# Substitutions in a minibinder against a bacterial toxin

Target, a bacterial toxin or one domain of it: MNFEYDENKSQFNKAKHGIDFEEAQKLFFDCDGAVYPTQYTDEERLFATGLIDAKLYTAIITLRGDKVKIISIHRARKQEIELHERLKDANDKSK

Starting minibinder, 83 residues: GLEEILEELPKVEDPVVKMVLRILTEAALQGKSDIYLYFLGADMYDTGVMSEKQMYKVLKVIKKFDEKFYKIMKRFFEEIMAN

Predicted complex (target, then binder):
């Protein structure tokens, strides 16, 4: 899995949310995560939830060919945790 | 109502507040779920498009025209900012 991101935005994210985009990559390696799409521009955005060091995080990403562009990451909020649990439950039951 | 918010947009001076109002109100008119509206707000805040001051300005306009929409968005914005 290949990642791309803007280094200045990574530093902005670390200042604002306490985590940079190098560390954010862990979300995609060690979790059975869930995604939720949104779109308010021409490019679709995905909210991806997953564990980093046993804590749930939410990343905002886009897909660019075979690369994942990381836009933002933060500790998952209440609404994001609840959606994560519902999506995991729905996927398990659909099988 | 939601259409009155769209009619108010030409009077909104802050271009970010105008854009956010249009995005959220159009999504609500299209019947998007409350959780979809939450993630639109979260995206714009988390990525730095909208400041806390701009979030309160958005809420002030919504409150003038639609109390139900205001209560929903106020709850979501407060949860987003509290993290």
């Amino acid at each position: 899995m290949n990642f791309e991101y803007d280094e200045n935005k990574s530093q902005f994210n670390k200042a604002k949310h306490g985590i940079d985009f190098e560390e954010a990559q862990k979300l995609f390696f060690d979790c059975d995560g869930a995604v939720y799409p949104t779109q308010y521009t021409d490019e679709e955005r995905l909210f991806a939830t997953g564990l980093i060091d046993a804590k749930l995080y939410t990343a905002i990403i886009t897909l660019r060919g075979d690369k994942v562009k990381i836009i933002s990451i933060h500790r998952a909020r209440k609404q994001e945790i609840e959606l994560h649990e519902r999506l995991k439950d729905a996927n398990d039951k659909s099988k | 109502g939601l259409e009155e918010i769209l009619e108010e947009l030409p009077k909104v001076e802050d271009p970010v507040v105008k854009m956010v109002l249009r995005i959220l109100t159009e999504a609500a008119l299209q019947g998007k779920s409350d959780i979809y509206l939450y993630f639109l707000g979260a995206d714009m805040y988390d990525t730095g498009v909208m400041s806390e001051k701009q979030m309160y300005k958005v809420l002030k306009v919504i409150k003038k025209f639609d109390e139900k929409f205001y209560k929903i968005m106020k709850r979501f914005f407060e949860e987003i900012m509290a993290n």

The site spans target strands bearing Y36, T38, R45 and F47, a loop bearing Y40, and the stretch from H74 through R77 into a helix with Q79, E80 and L83. Binder helix 3 supplies most contacts, helix 2 reaches target Y40, and helix 5 meets target R77 and Q79.

All structures and effects here are predicted, with no input from binding measurements. Each candidate is compared with the parent sequence, the best design so far.

## 1. F39->L

Binder F39, in helix 3, rests against target Y36, F47, E80 and L83. The model says leucine greatly strengthens the interface, and this candidate becomes the parent sequence.

L39 keeps target Y36 and F47, adds T38 and gives up E80 and L83, while binder I35 shifts from target Y36 to L83. The smaller hydrophobic side chain probably fits better against the strands.

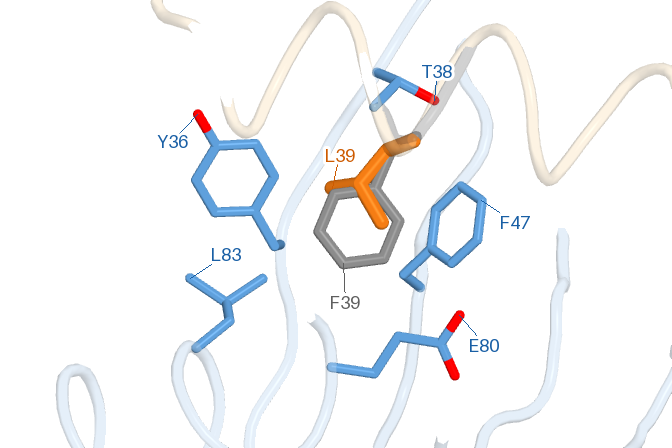
F39->L, with the old side chain in gray, the new one in orange, and target Y36, T38, F47, E80 and L83 in blue. In every panel, a dashed line is a polar contact in that particular model; the text goes by what most predictions agree on, which may be fewer bonds.

## 2. I35->L/L39->F

In helix 3, binder I35 touches target L83, and binder L39 touches target Y36 and F47. When the pair is modeled, the complex is strongly destabilized, so the parent sequence stays.

L35 adds target Y36, and F39 adds target T38, E80 and L83. More contact need not mean better fit, though this candidate cannot separate the two effects.

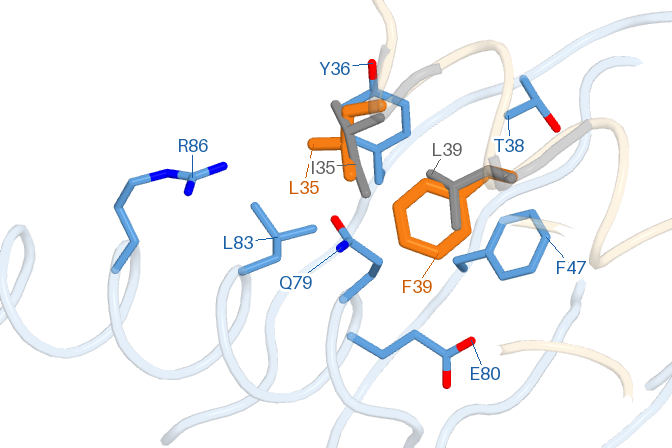
I35->L/L39->F beside target Y36, T38, F47, E80 and L83.

## 3. Y36->E/S51->N

Binder Y36, in helix 3, lies on target T38 and hydrogen-bonds to the Q39 backbone; binder loop residue S51 has no stable contact. Predicted target engagement improves, and both substitutions are carried forward.

E36 only grazes target Y36, and N51 stays off the interface. Binder A42 now meets target F47, and binder D43 meets target T38. Removing the ring may let helix 3 settle differently, but neither substitution is tested alone.

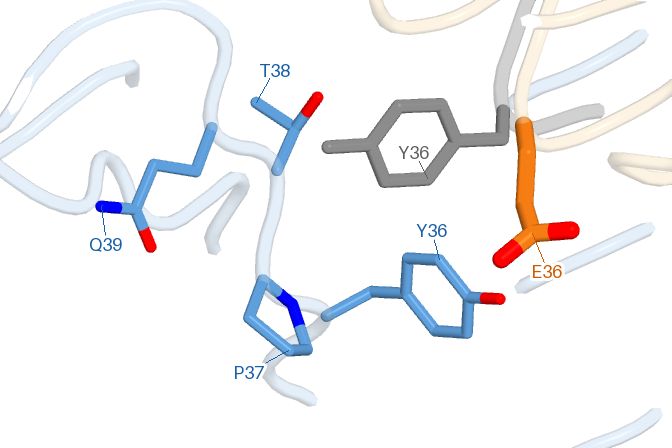
Binder Y36->E near target Y36, P37, T38 and Q39.

## 4. A42->R/D43->H

Binder A42 sits against target F47. Its helix 3 neighbor D43 forms a salt bridge with target R45 and touches T38, Y40 and F47. With both substitutions introduced, predicted binding is much weaker, and they are dropped.

The candidate has no reliable docked position. Arginine may crowd a space sized for alanine, and histidine lacks the negative charge that pairs with target R45.

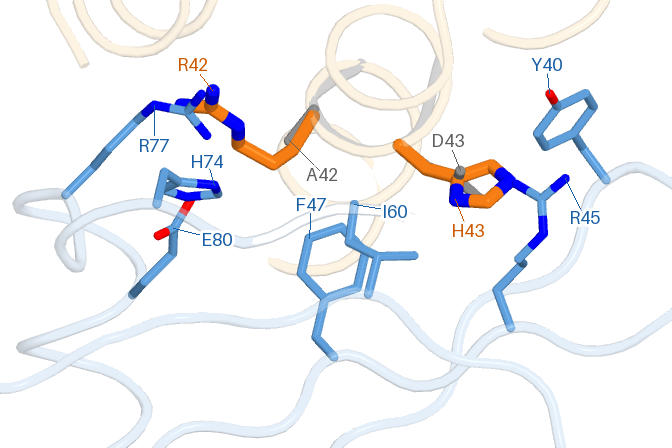
A42->R/D43->H overlaid on the parent's pose, with target Y40, R45, F47 and R77.

## 5. L39->F/K57->E

Binder L39 contacts target Y36 and F47, while binder K57, in helix 4, has no lasting contact. The model says the pair weakens the interface, and the parent sequence stays.

F39 again reaches target E80 and L83, and binder I35 loses target L83. E57 remains off the interface. A charge effect is possible, but every comparison at position 39 is consistent with leucine fitting better.

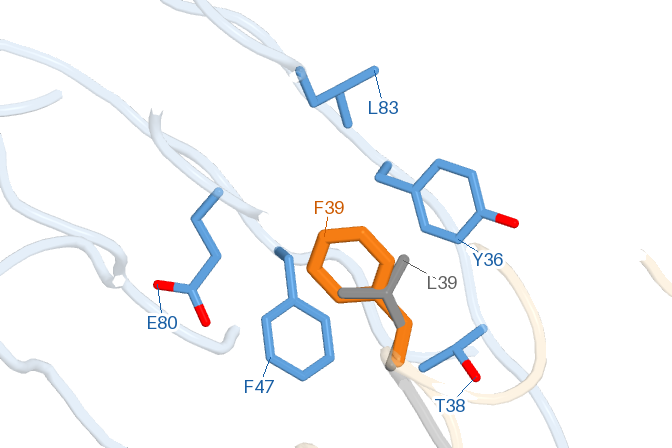
L39->F among target Y36, T38, F47, E80 and L83.

## 6. L40->N/R75->E

Binder L40, in helix 3, leans on target Y40; binder R75, in helix 5, just brushes target Q79. The modeled complex is strongly destabilized, and neither substitution is kept.

N40 hydrogen-bonds to the target Y40 backbone, and E75 makes no steady contact. That bond may be a poor trade for hydrophobic cover on the ring, although the charge reversal could also contribute.

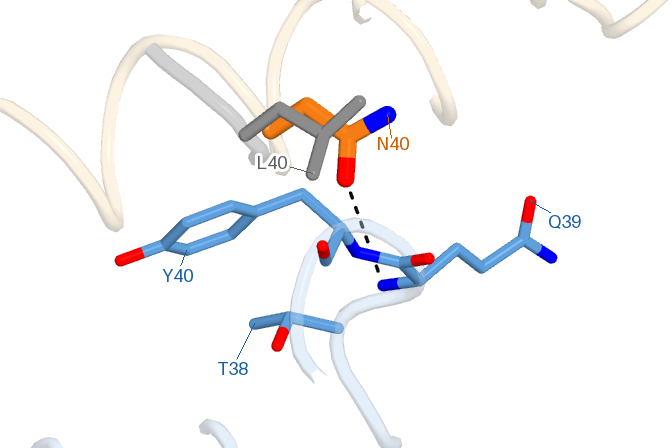
L40->N beside target T38, Q39 and Y40.

## 7. I35->L

Binder I35 touches target L83. Predicted engagement falls far below that of the parent sequence, so isoleucine stays.

L35 touches the same residue, so the contacts do not explain the loss. Isoleucine's branching near the backbone may matter.

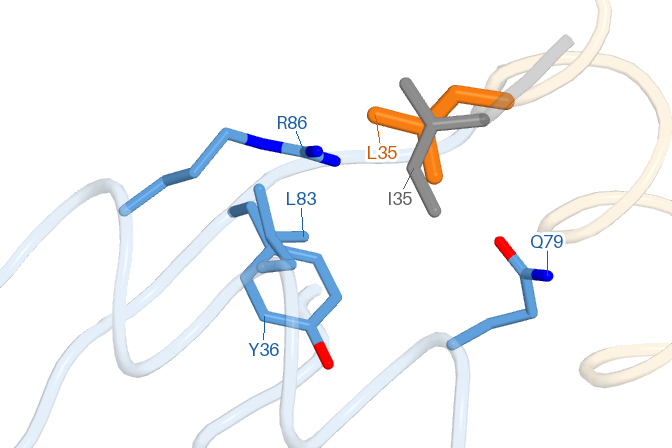
I35->L near target Y36, Q79, L83 and R86.

## 8. Y38->N/F76->N

Binder Y38, in helix 3, lies against target Q79 and E80 and hydrogen-bonds to E80. Binder F76, in helix 5, also touches target Q79. Introducing both asparagines greatly weakens predicted binding, and the candidate is discarded.

No dependable pose emerges. Removing both rings probably leaves the target helix poorly supported, but their separate shares cannot be read here.

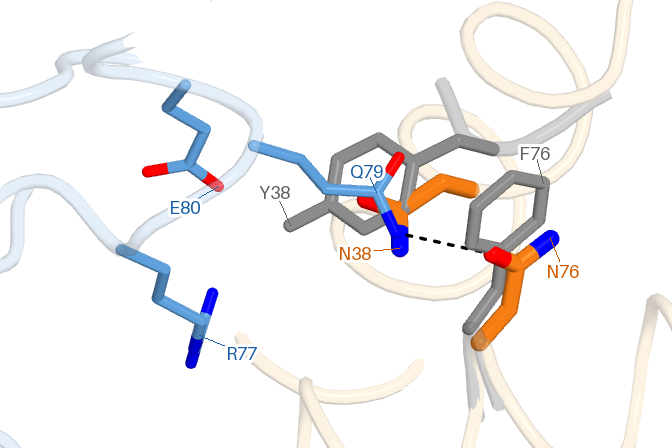
Y38->N/F76->N with target R77, Q79 and E80.

## 9. L40->F/F76->L

Binder L40 and F76 contact target Y40 and Q79, respectively. The model says these substitutions sharply weaken the interface, and the parent sequence stays.

F40 only skims target Q39, L76 hardly reaches target Q79, and binder D43 loses target Y40. Both replacements of L40 give up packing on that ring, suggesting leucine suits it, though each comes with a second substitution.

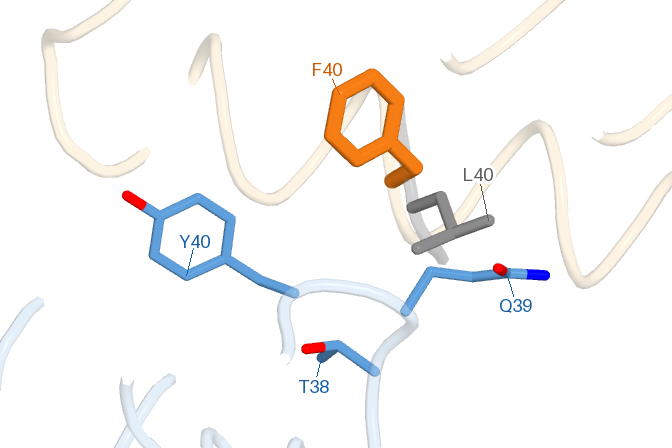
L40->F beside target T38, Q39 and Y40.

## 10. V20->A/F76->N

Binder V20, in helix 2, has no stable target contact, and binder F76 rests on target Q79. When the pair is modeled, the complex is stabilized, and this becomes the parent sequence.

N76 hydrogen-bonds to target Q79, a plausible match between two amides. A20 stays off the interface, but binder M19, I35 and E79 gain contacts with target Y40, Q79 and R77, respectively. Either substitution, or both, could account for the gain.

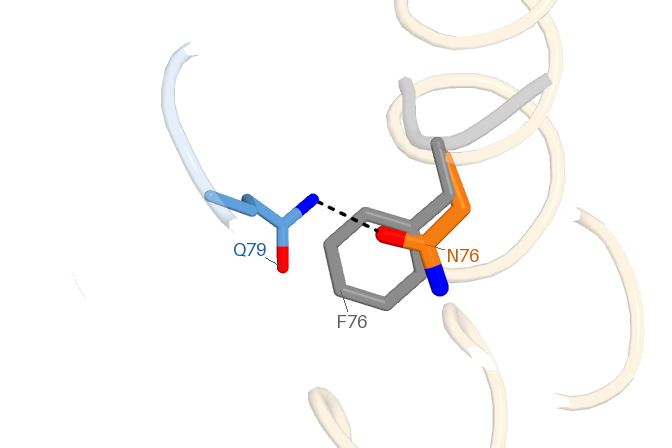
F76->N next to target Q79.

## 11. I23->R

Binder I23, in helix 2, sits against target Y40. Computed engagement is greatly reduced, and isoleucine is retained.

R23 scarcely meets the ring. Binder M19 also loses it, and binder D43 loses packing against target T38 and R45. A long, charged side chain likely disrupts the hydrophobic cluster around target Y40.

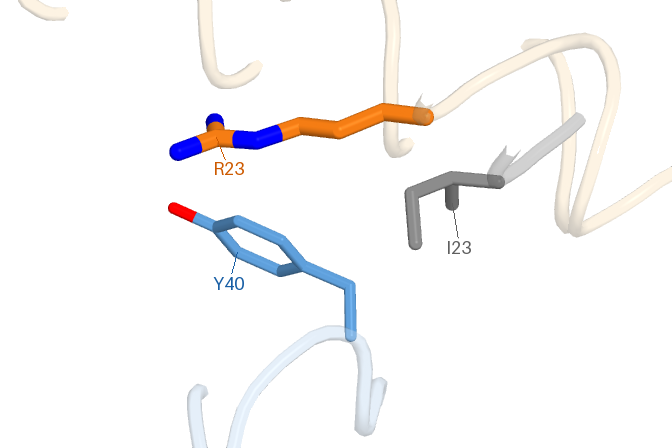
I23->R next to target Y40.

## 12. D46->Y/V49->R

Binder D46, in helix 3, touches target I60 and forms a salt bridge with R77, close to the like-charged E80. Binder loop residue V49 grazes target Y40. With both substitutions introduced, predicted binding is much weaker, so neither is kept.

Y46 touches target H17 and H74 and hydrogen-bonds to R77. R49 lies against and hydrogen-bonds to target Y40, but sits near the positive target R45. The lost salt bridge, the new repulsion or both may outweigh these contacts.

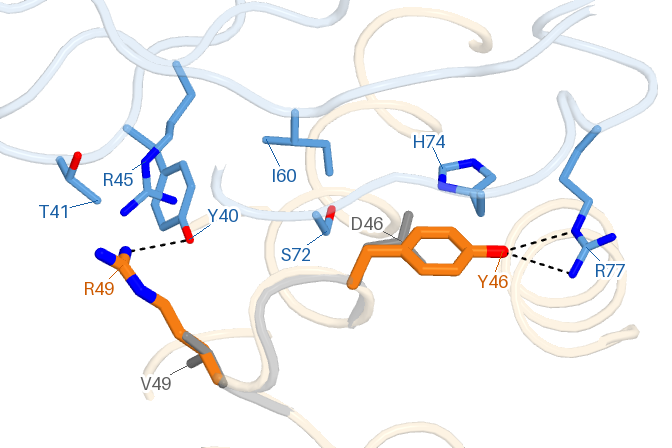
D46->Y/V49->R among target Y40, R45, I60, H74 and R77.

## 13. E79->R

Binder E79, in helix 5, lies along target R77, K78 and Q79, hydrogen-bonding to the K78 and Q79 backbone and the Q79 side chain. The model says arginine greatly weakens the interface, and it is dropped.

R79 keeps only packing against target Q79. Arginine cannot accept hydrogen bonds as glutamate does, and its charge probably suits this basic stretch poorly.

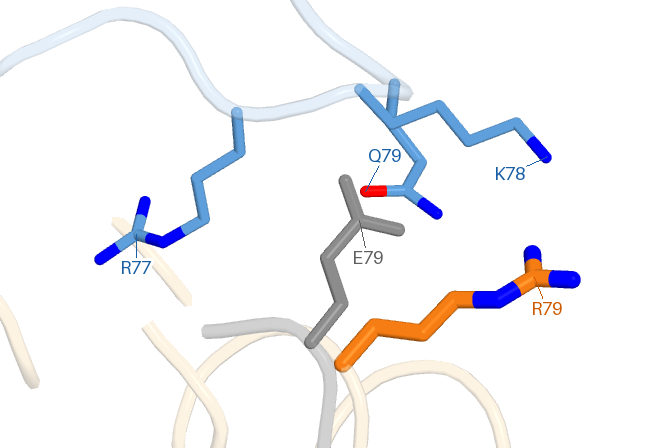
E79->R beside target R77, K78 and Q79.

## 14. E79->T

The same binder glutamate, bonded to target K78 and Q79, becomes threonine. The modeled complex is destabilized, though less than with arginine, and E79 stays.

T79 touches target R77 and Q79 and still hydrogen-bonds to Q79, but the backbone bonds vanish, as does binder N76's bond to target Q79. A short, neutral side chain seems to do only part of the job.

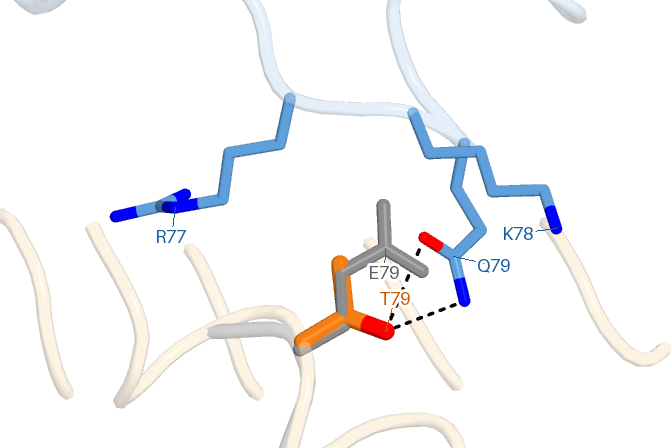
E79->T beside target R77, K78 and Q79.

## 15. N83->Q

The binder's C-terminal N83 hydrogen-bonds to the target R75 backbone and touches R77. Predicted engagement is comparable to that of the parent sequence, which is retained.

Q83 preserves both interactions and adds target H74. Either amide length appears to serve.

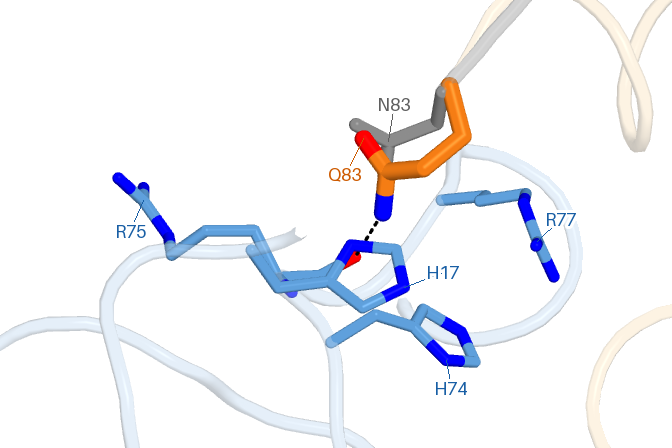
N83->Q near target H17, H74, R75 and R77.

## 16. Y38->N

Binder Y38 covers target Q79 and E80 and hydrogen-bonds to E80. When asparagine is introduced, predicted binding is greatly weakened, so tyrosine stays.

N38 touches target Q79 but loses E80, probably because it is too short. This suggests that losing Y38 also drives much of the result for candidate 8.

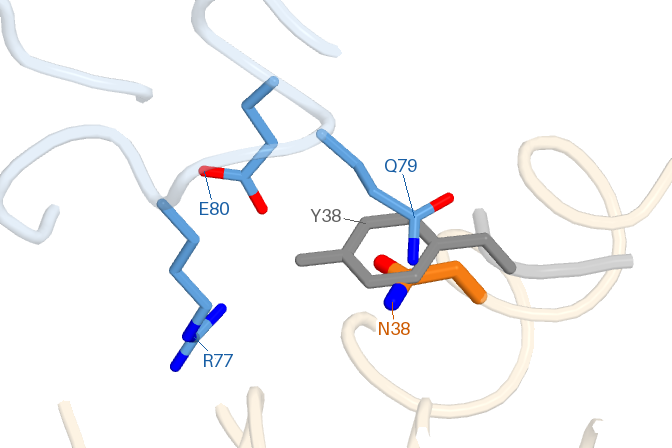
Y38->N with target R77, Q79 and E80.

## 17. N76->K

Binder N76 hydrogen-bonds to target Q79. The model says lysine strongly weakens the interface, and it is not kept.

K76 makes only glancing contact with target Q79, and binder M19, D43 and Y45 each lose a contact elsewhere. The missing bond, and perhaps positive charge near target R77 and K78, may be responsible.

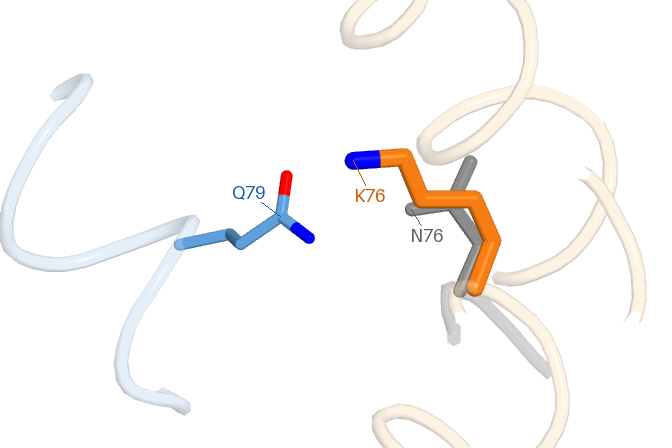
N76->K next to target Q79.

## The resulting design

The best design is candidate 10, carrying V20->A/Y36->E/F39->L/S51->N/F76->N. It is predicted to bind far better than the starting minibinder, with a confidently modeled interface.

Final sequence: GLEEILEELPKVEDPVVKMALRILTEAALQGKSDIELYLLGADMYDTGVMNEKQMYKVLKVIKKFDEKFYKIMKRNFEEIMAN

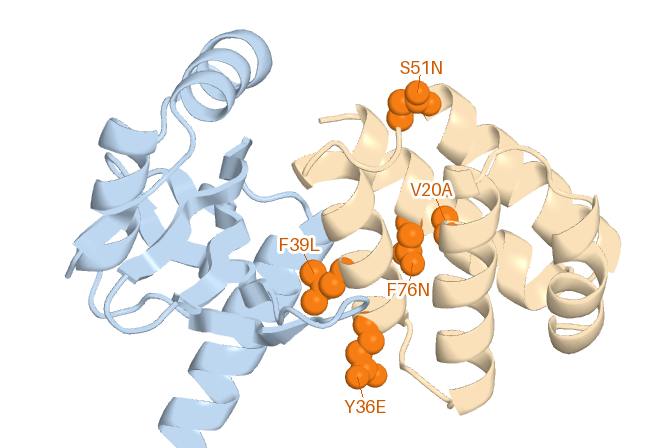
The final complex, with the target in pale blue, the binder in pale orange and side chains that differ from the start as orange spheres.

## What the target wants from a binder

The predictions favor closely fitted aliphatic side chains: leucine over phenylalanine at binder position 39, against target Y36 and F47, and isoleucine over leucine at binder position 35. Around target Y40 they favor a hydrophobic cluster of binder M19, I23, L40 and M44, with the clearest evidence for I23.

Along target R77 to E80, they favor polar groups with the right reach: tyrosine at binder position 38, asparagine at 76 and glutamate at 79. Either amide serves at 83. Paired substitutions also suggest keeping binder A42 small and retaining binder D43 and D46 opposite target R45 and R77.

The predictions disfavor positive side chains at binder positions 23, 76 and 79, shorter ones at 38 and 79, and extra bulk in helix 3, even where it adds contacts.